# Editing a nanobody against a polymerase nucleotidyl transferase domain

An isoleucine on a target strand sits at the heart of this site, where all three of the starting nanobody's CDR loops meet. The target is a polymerase nucleotidyl transferase domain-containing protein. The structures and effects described here are a model's predictions, and none has been measured.

Target sequence: MGEQASHLLFETNSDICLNVSSNHFVATLPPPPQGDLYQCAIFLHEELNKAQVPYYFCGGFACINVGMTARTTSDIDIAVPNHHGYNTLLGILSQPPFIQDSTGTLPKDSYYFYVESKDNFVEVDGIIAGFMAFPSIDDATIVQVGKPPGMQLNFLEPAGLLRLKLSGWANQTRRTGPKRAGDMSDITSIRDLLISNEVKMDLKGLKSDMANGLRDWVREFKDLQKWQMLDKNFKG

Starting nanobody: EVQLVESGGGLVQAGGSLRLFCAASGFLSSDYYGAWLRQAPGKRREWVALINPNGITQYADSVKDRFTISRDNAKNTVSLQMNSLKPEDTAIYFCARFKIKKKVLWGQGTQVTVSS

Predicted starting complex, target first:
């Protein structure tokens, strides 16, 4: 295997519709602190497939796995297609090995997966795909991580993750709060990954909060020229 | 150091009942969960039943409607009533007590054997 790492990541999947140069994605093992999230993700994959519910992982877990972000997370965000899919997910999360926490003051329960080898709890957050900024299952481009014929986990592709992070950057409370450092790391890493693989994005045509987030980002960091490497028609 | 001791295991005929008990050697505050897990020969340990601090319960599908987890905060115990036992329920049963995002306390396990 004498190929470059970026070549391996993207040239294995020509059908990624956001012009990722690779039509395939080759899984890498997560860093040791992230390996335990993989146990939870595998369980969710198996249960949702058994129930015939499609899904994609998103958020920080996805940014680390397919966006090559150099940070850690303790949460898994998973998107499912509709209210039926969401109720199925809640049914899975309401049974062992998941731990349902209804003792808080929040309007909805929290769900945890216990990782025995680390004596650690992974929080799982369910999302309805197609709601707010999250693409529907039908509109999302999904990349698979894992070794065939073994487990292949479904992730939102890097440009999609970037759109979600830019939408979040439009929220001033979020970008000035505790999520700021993680979001900065995710946006920077994913943008630079797409640039290094010569992937293009339609930044000029971004929707409302995504466009606002990108504008606020460029205003703060003065890096318009980097973004123009993804879309030469983007002007700020 | 708080230790957990399971009791009530043994040999029972299919269709029979057993009640497992888990006692703690020291104080556990009322915000602890209680749980029972089991490990059959050659299988991974699996969560069977949980009870949260407010008494809300969760069960694996394989035991739902046959097993009942309960707690007694005054006696600092968690118990598992097992009815309509099947040979596939044969396993070592482990008690666990914990708070979310804190270290889980484990018992040493008690054998349950269900004969046909």
């Amino acid at each position: 295997m004498g190929e470059q790492a970026s070549h391996l990541l993207f040239e294995t999947n020509s059908d990624i519709c956001l012009n990722v140069s690779s039509n395939h994605f080759v899984a890498t093992l997560p860093p040791p602190p992230q390996g335990d999230l993989y146990q939870c993700a595998i369980f969710l994959h198996e249960e949702l497939n058994k129930a015939q519910v499609p899904y994609y992982f998103c958020g920080g877990f996805a940014c680390i796995n397919v966006g090559m972000t150099a940070r850690t997370t303790s949460d898994i965000d998973i998107a499912v297609p509709n209210h039926h899919g969401y109720n199925t997910l809640l049914g899975i999360l309401s049974q062992p090995p998941f731990i349902q926490d209804s003792t808080g003051t929040l309007p909805k329960d929290s769900y945890y997966f216990y990782v025995e080898s680390k004596d650690n709890f992974v929080e799982v957050d369910g999302i309805i795909a197609g709601f707010m900024a999250f693409p529907s299952i039908d509109d999302a481009t999904i990349v698979q991580v894992g070794k065939p014929p073994g487990m292949q986990l479904n992730f939102l592709e890097p440009a999609g993750l970037l759109r979600l992070k830019l939408s979040g950057w439009a929220n001033q409370t979020r970008r000035t709060g505790p999520k700021r450092a993680g979001d900065m790391s995710d946006i920077t890493s994913i943008r630079d990954l797409l640039i290094s693989n010569e992937v293009k994005m339609d930044l000029k045509g971004l929707k409302s909060d995504m466009a606002n987030g990108l504008r606020d980002w460029v205003r703060e960091f003065k890096d318009l020229q980097k973004w123009q490497m993804l879309d030469k028609n983007f002007k700020g | 150091e708080v230790q957990l001791v399971e009791s009530g295991g043994g040999l029972v005929q299919a269709g029979g009942s057993l009640r497992l008990f888990c006692a703690a050697s020291g104080f556990l505050s009322s915000d602890y969960y209680g749980a029972w897990l089991r490990q059959a020969p050659g299988k991974r340990r699996e969560w069977v039943a949980l009870i949260n601090p407010n008494g809300i319960t969760q069960y694996a599908d394989s035991v739902k409607d046959r097993f009942t987890i309960s707690r007694d905060n005054a006696k600092n115990t968690v118990s598992l009533q097992m009815n309509s036992l099947k040979p596939e329920d044969t396993a070592i049963y482990f008690c666990a007590r914990f708070k979310i995002k804190k270290k889980v306390l484990w018992g040493q396990g008690t054998q349950v054997t269900v004969s046909s």

Numbering runs sequentially along each chain, without an antibody scheme. That isoleucine is target I99. Beside it, binder CDR2 follows the target from S94 to T103, while CDR3 lies over target Y112, Y114 and F121. Each round edits the best design so far.

## Round 1

With F to V at position 98, the binder is predicted to underperform the starting design. This CDR3 phenylalanine rests against target I99 and F121, and with valine the model cannot place the binder reliably. Valine is probably too short to span the two. F98 stays.

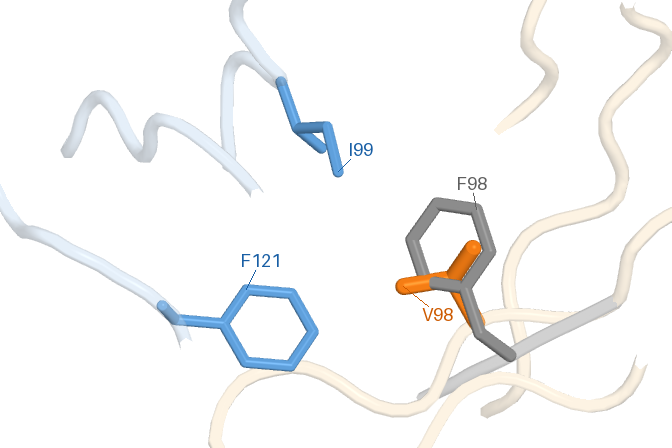
F to V at binder position 98 near target I99 and F121, with the old side chain gray, the new one orange and target residues blue. These views use one predicted model apiece and draw its polar contacts as dashes; the text follows the consensus of the predictions, so the two can differ.

## Round 2

With N to Q at position 52, predicted affinity increases. In CDR2, the asparagine hydrogen-bonds to target S102. Glutamine keeps that bond, adds bonds to the backbone of target Q100 and S102, and leans on D101. Its extra methylene seems to bring the amide within reach of the main chain. Q52 is carried forward.

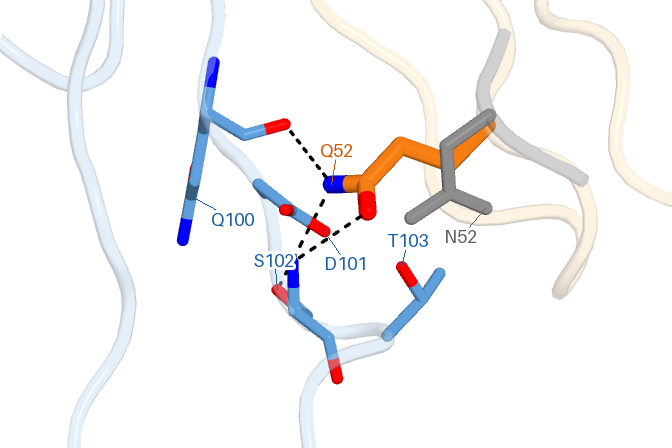
N to Q at position 52, beside target Q100 to T103.

## Round 3

The model judges I to V at position 100 strongly detrimental. This CDR3 isoleucine nestles against target Y112 and F121, and the variant has no dependable placement. One methyl group may matter for reaching both rings. I100 stays.

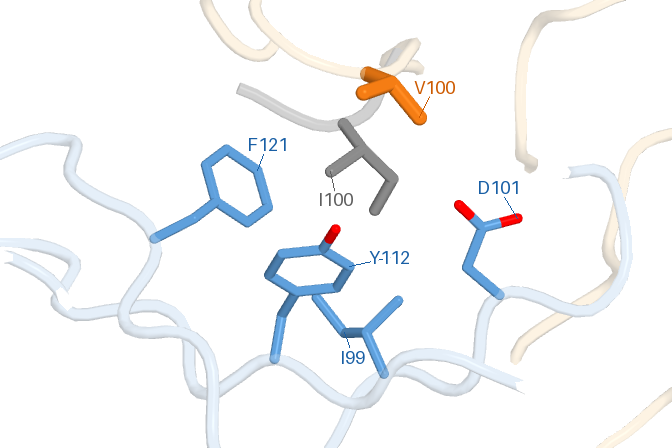
I to V at position 100, overlaid on the earlier pose near target Y112 and F121.

## Round 4

F to L at position 98 is predicted to be a strongly affinity-reducing edit. The binder's position becomes uncertain, suggesting that a greasy side chain alone cannot replace the flat ring between target I99 and F121. The edit is dropped.

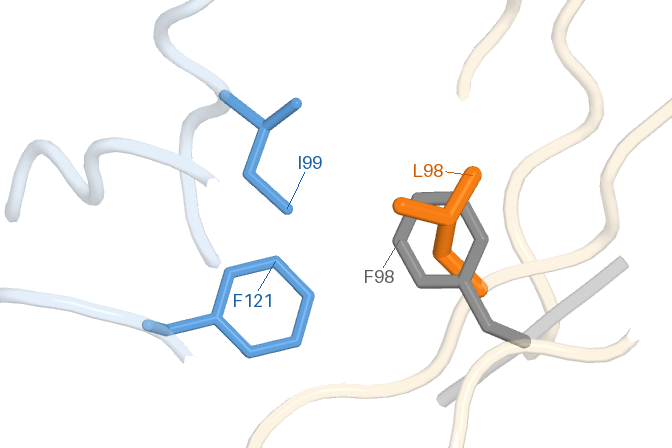
F to L at position 98, with target I99 and F121.

## Round 5

In this binder, I to D at position 100 sharply reduces predicted binding. No credible complex emerges. Aspartate would put a charge against target Y112 and F121, near the acidic D101, likely a poor substitute for hydrocarbon. I100 is retained.

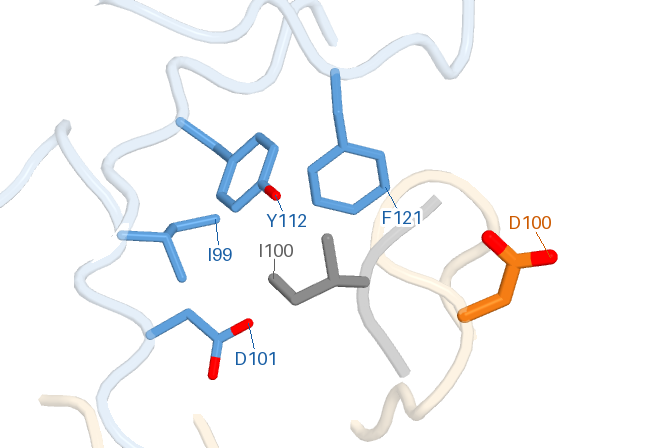
I to D at position 100, laid onto the earlier pose by target D101, Y112 and F121.

## Round 6

With Q to E at position 58, we'd expect much weaker binding than for the best design so far. This CDR2 glutamine hydrogen-bonds to the backbone of target S94, F98 and Q100. Glutamate has nearly the same shape but cannot donate to backbone carbonyls, which may be why the model finds no settled arrangement. Q58 stays.

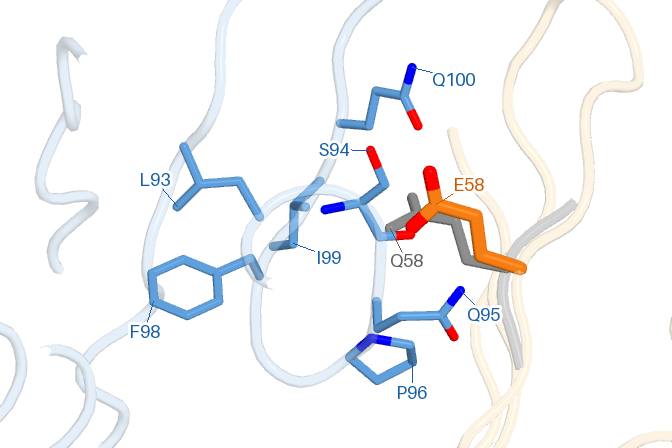
Q to E at position 58, overlaid on the earlier pose by target S94, F98 and Q100.

## Round 7

With P to L at position 53 and Q to L at position 58, the binder is predicted to fall far behind the best design so far. CDR2's P53 sits against target T103, and leucine at 58 cannot make glutamine's backbone bonds. The complex becomes uncertain, and either edit could be responsible. Neither is kept.

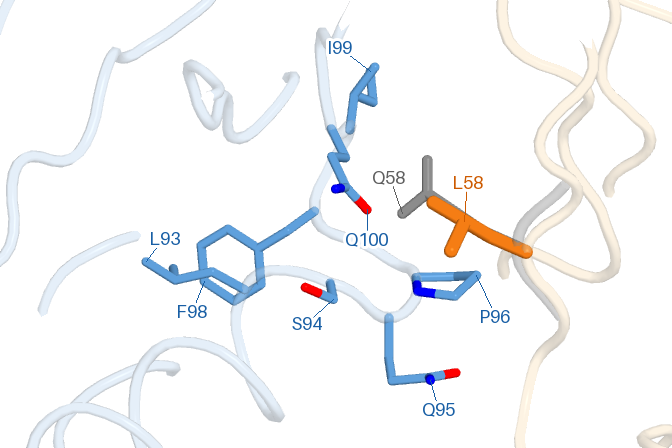
Q to L at position 58, laid onto the earlier pose along target L93 to Q100.

## Round 8

With Q to E at position 58 and I to T at position 100, predicted affinity drops steeply. Again the binder cannot be placed reliably. Threonine offers less hydrocarbon to target Y112 and F121, but E58 already does badly alone, so threonine's share is unknown. Both are dropped.

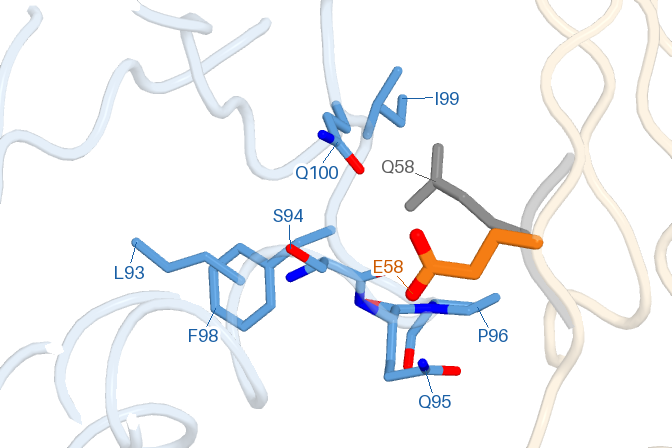
Q to E at position 58, superposed on the earlier pose near target S94, F98 and Q100.

## Round 9

Y to F at position 33, together with Y to D at position 59, is computed to be beneficial. In CDR1, Y33 touches target I99 and hydrogen-bonds to D101 and the Q100 backbone. Phenylalanine gives up those bonds but lies against I99 and D101. In CDR2, Y59 only grazes target Q95 and P96, and aspartate just brushes P96. These contacts don't explain the gain, and neither edit can take the credit alone. Both are carried forward.

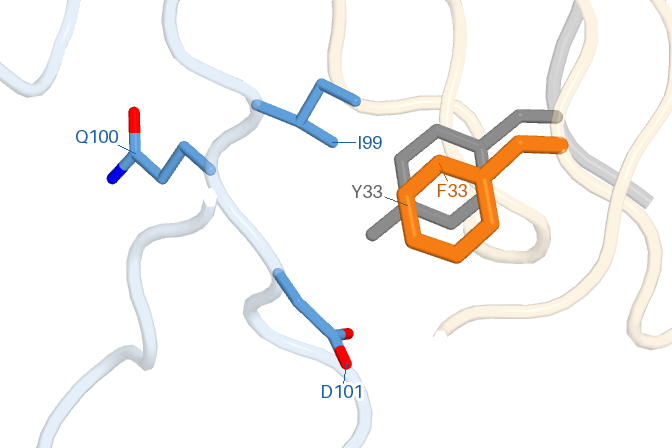
Y to F at position 33, with target I99, Q100 and D101.

## Round 10

F to N at position 33 with Q to L at position 52 is predicted to be a heavily affinity-reducing pair. It removes both the ring over target I99 and the amide bonded to the Q100 and S102 backbone. Either loss might explain why no trustworthy complex forms in the model. F33 and Q52 stay.

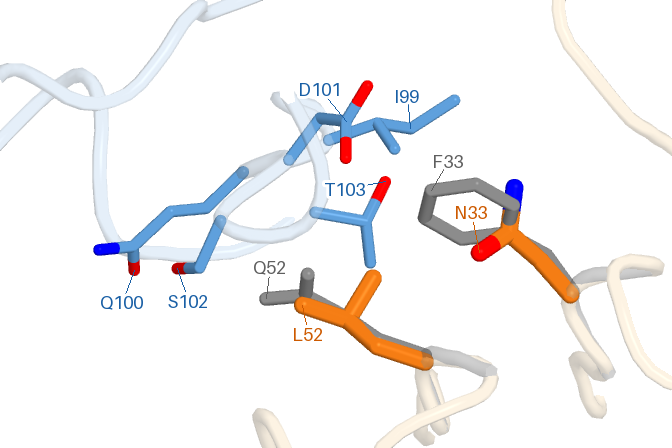
F to N at position 33 and Q to L at position 52, overlaid on the earlier pose along target I99 to T103.

## Round 11

In this binder, L to I at position 50 boosts predicted binding. This CDR2 residue presses against target I99 both before and after, so the contacts offer no clear explanation. Isoleucine's branching near the backbone may simply fit better. I50 is carried forward.

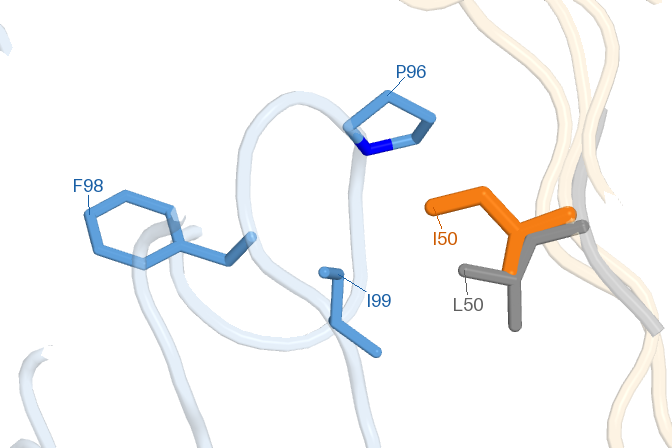
L to I at position 50, near target P96, F98 and I99.

## Round 12

With F to Y at position 33 and I to V at position 100, we'd expect weaker binding than for the best design so far. Tyrosine regains its bonds to target Q100 and D101. Valine holds target Y112 but loses F121, while binder K101 and K103 pick up contacts with target Y112 and D119. Given round 3, valine is the likelier culprit, though the pair isn't separated here. Neither is kept.

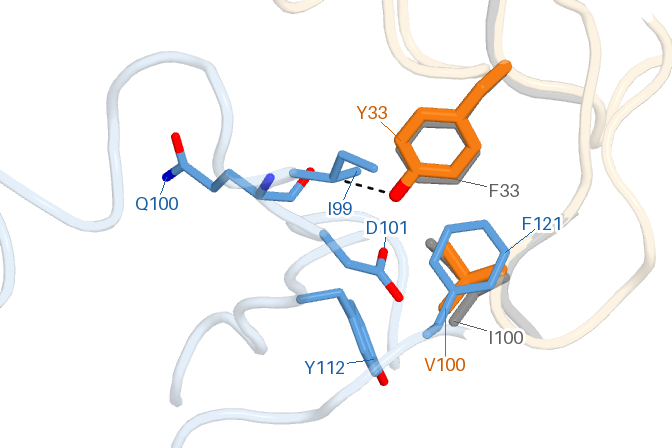
F to Y at position 33 and I to V at position 100, with target I99 to D101, Y112 and F121.

## Round 13

With I to F at position 50, the binder is predicted to underperform the best design so far. The ring keeps target I99 and reaches P96, but the binder's framework W47 loses its own contact with I99. The extra bulk probably crowds this neighbour. I50 stays.

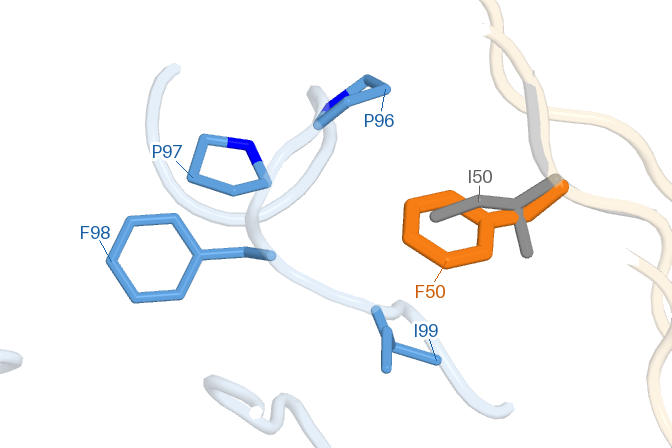
I to F at position 50, alongside target P96 to I99.

## Round 14

With F to L at position 98, now on a different background, predicted affinity decreases. Leucine touches target F121 but no longer I99. Binder V104 also loses its backbone hydrogen bond to target D119, while binder K101 gains contact with Y112. The ring thus appears both to bridge I99 and F121 and to help seat CDR3. F98 stays.

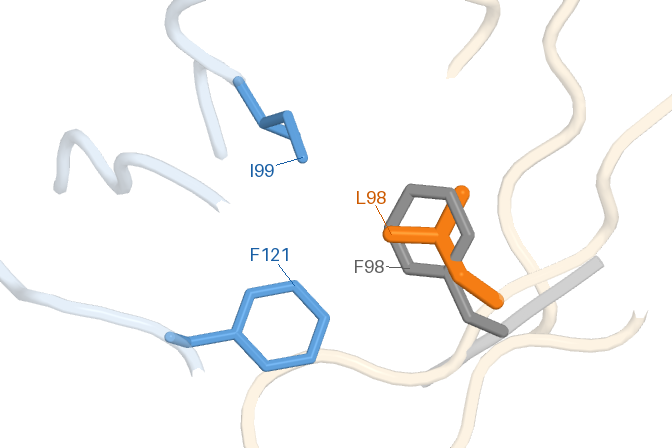
F to L at position 98, by target I99 and F121.

## Round 15

The computed verdict on N to T at position 54 with K to I at position 101 is strongly detrimental. CDR2's N54 only skims target S102 and T103, whereas CDR3's K101 forms a salt bridge with target E123. The variant has no reliable placement. Losing the charge pair is a plausible cause, but neither edit is tested alone. Both are dropped.

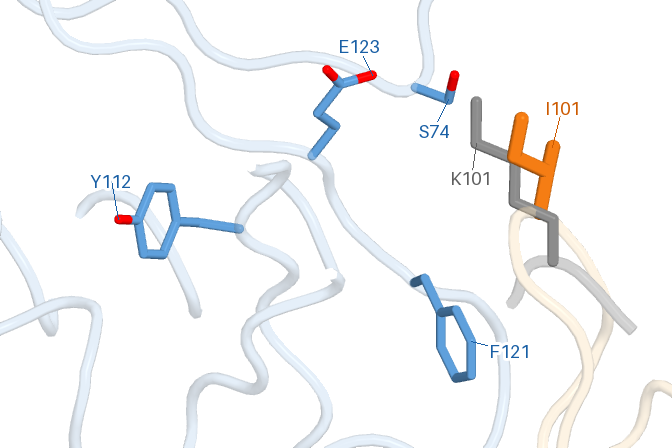
K to I at position 101, with target Y112, F121 and E123.

## Round 16

Q to V at position 58 with K to R at position 102 is predicted to reduce affinity. Valine touches target Q95 and P96 but forfeits the backbone bonds, and binder I50 loses contact with target I99. At CDR3 position 102, both residues make only glancing contact with target D119 and F121, so I suspect the valine. Neither is kept.

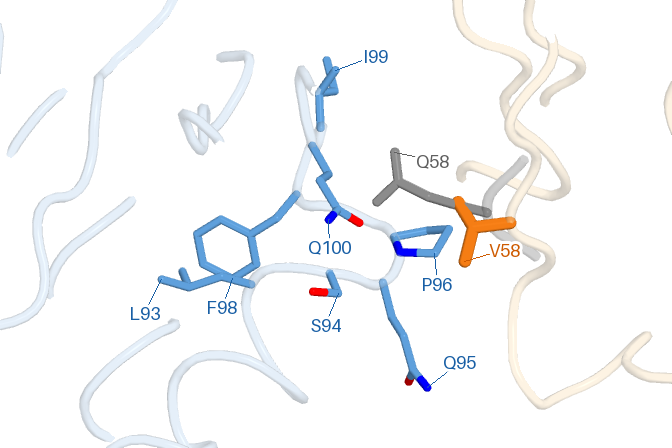
Q to V at position 58, along target L93 to Q100.

## Round 17

In this binder, Q to N at position 52 reduces predicted binding. Asparagine still bonds to target S102 but loses the Q100 and S102 backbone, and binder I100's new contact with target D101 apparently doesn't compensate. This mirrors round 2 and supports the case for reach. Q52 stays.

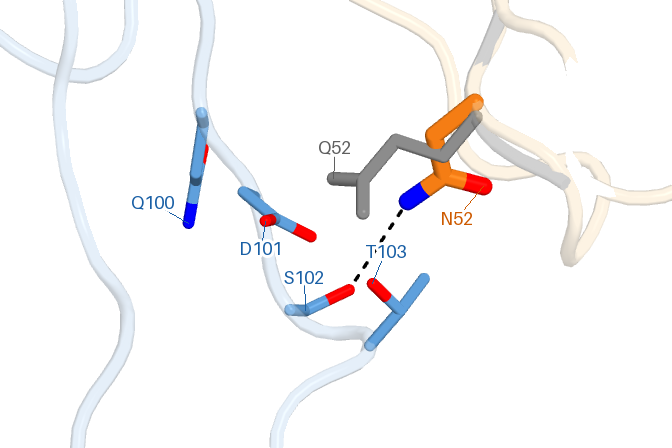
Q to N at position 52, beside target Q100 to T103.

## What this target wants

The best design overall comes from round 11 and carries F33, I50, Q52 and D59. It is predicted to bind far better than the start, with a confidently modelled interface.

Final nanobody: EVQLVESGGGLVQAGGSLRLFCAASGFLSSDYFGAWLRQAPGKRREWVAIIQPNGITQDADSVKDRFTISRDNAKNTVSLQMNSLKPEDTAIYFCARFKIKKKVLWGQGTQVTVSS

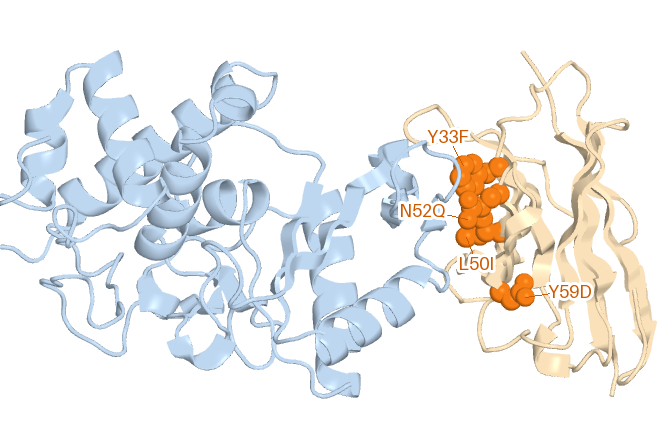
The final complex, with the target pale blue, the binder pale orange and side chains that differ from the start as orange spheres.

The predictions favor a close hydrophobic fit around target I99 and F121: phenylalanine at binder position 98, isoleucine at 100, and isoleucine over leucine or phenylalanine at 50. Along the target backbone from S94 to S102, they favor glutamines at binder positions 52 and 58, long enough to reach and able to donate hydrogen bonds.

F33 and D59 are supported only as a pair, and the case for binder K101 opposite target E123 also rests on a double edit. The binder's W47, V104 and W106 against target Y114, and its R45 paired with target E116, complete the modelled interface but are never varied.

The predictions argue against smaller side chains at binder positions 98 and 100, a negative charge at 58 or 100, a bulky ring at 50, and a shorter amide at 52.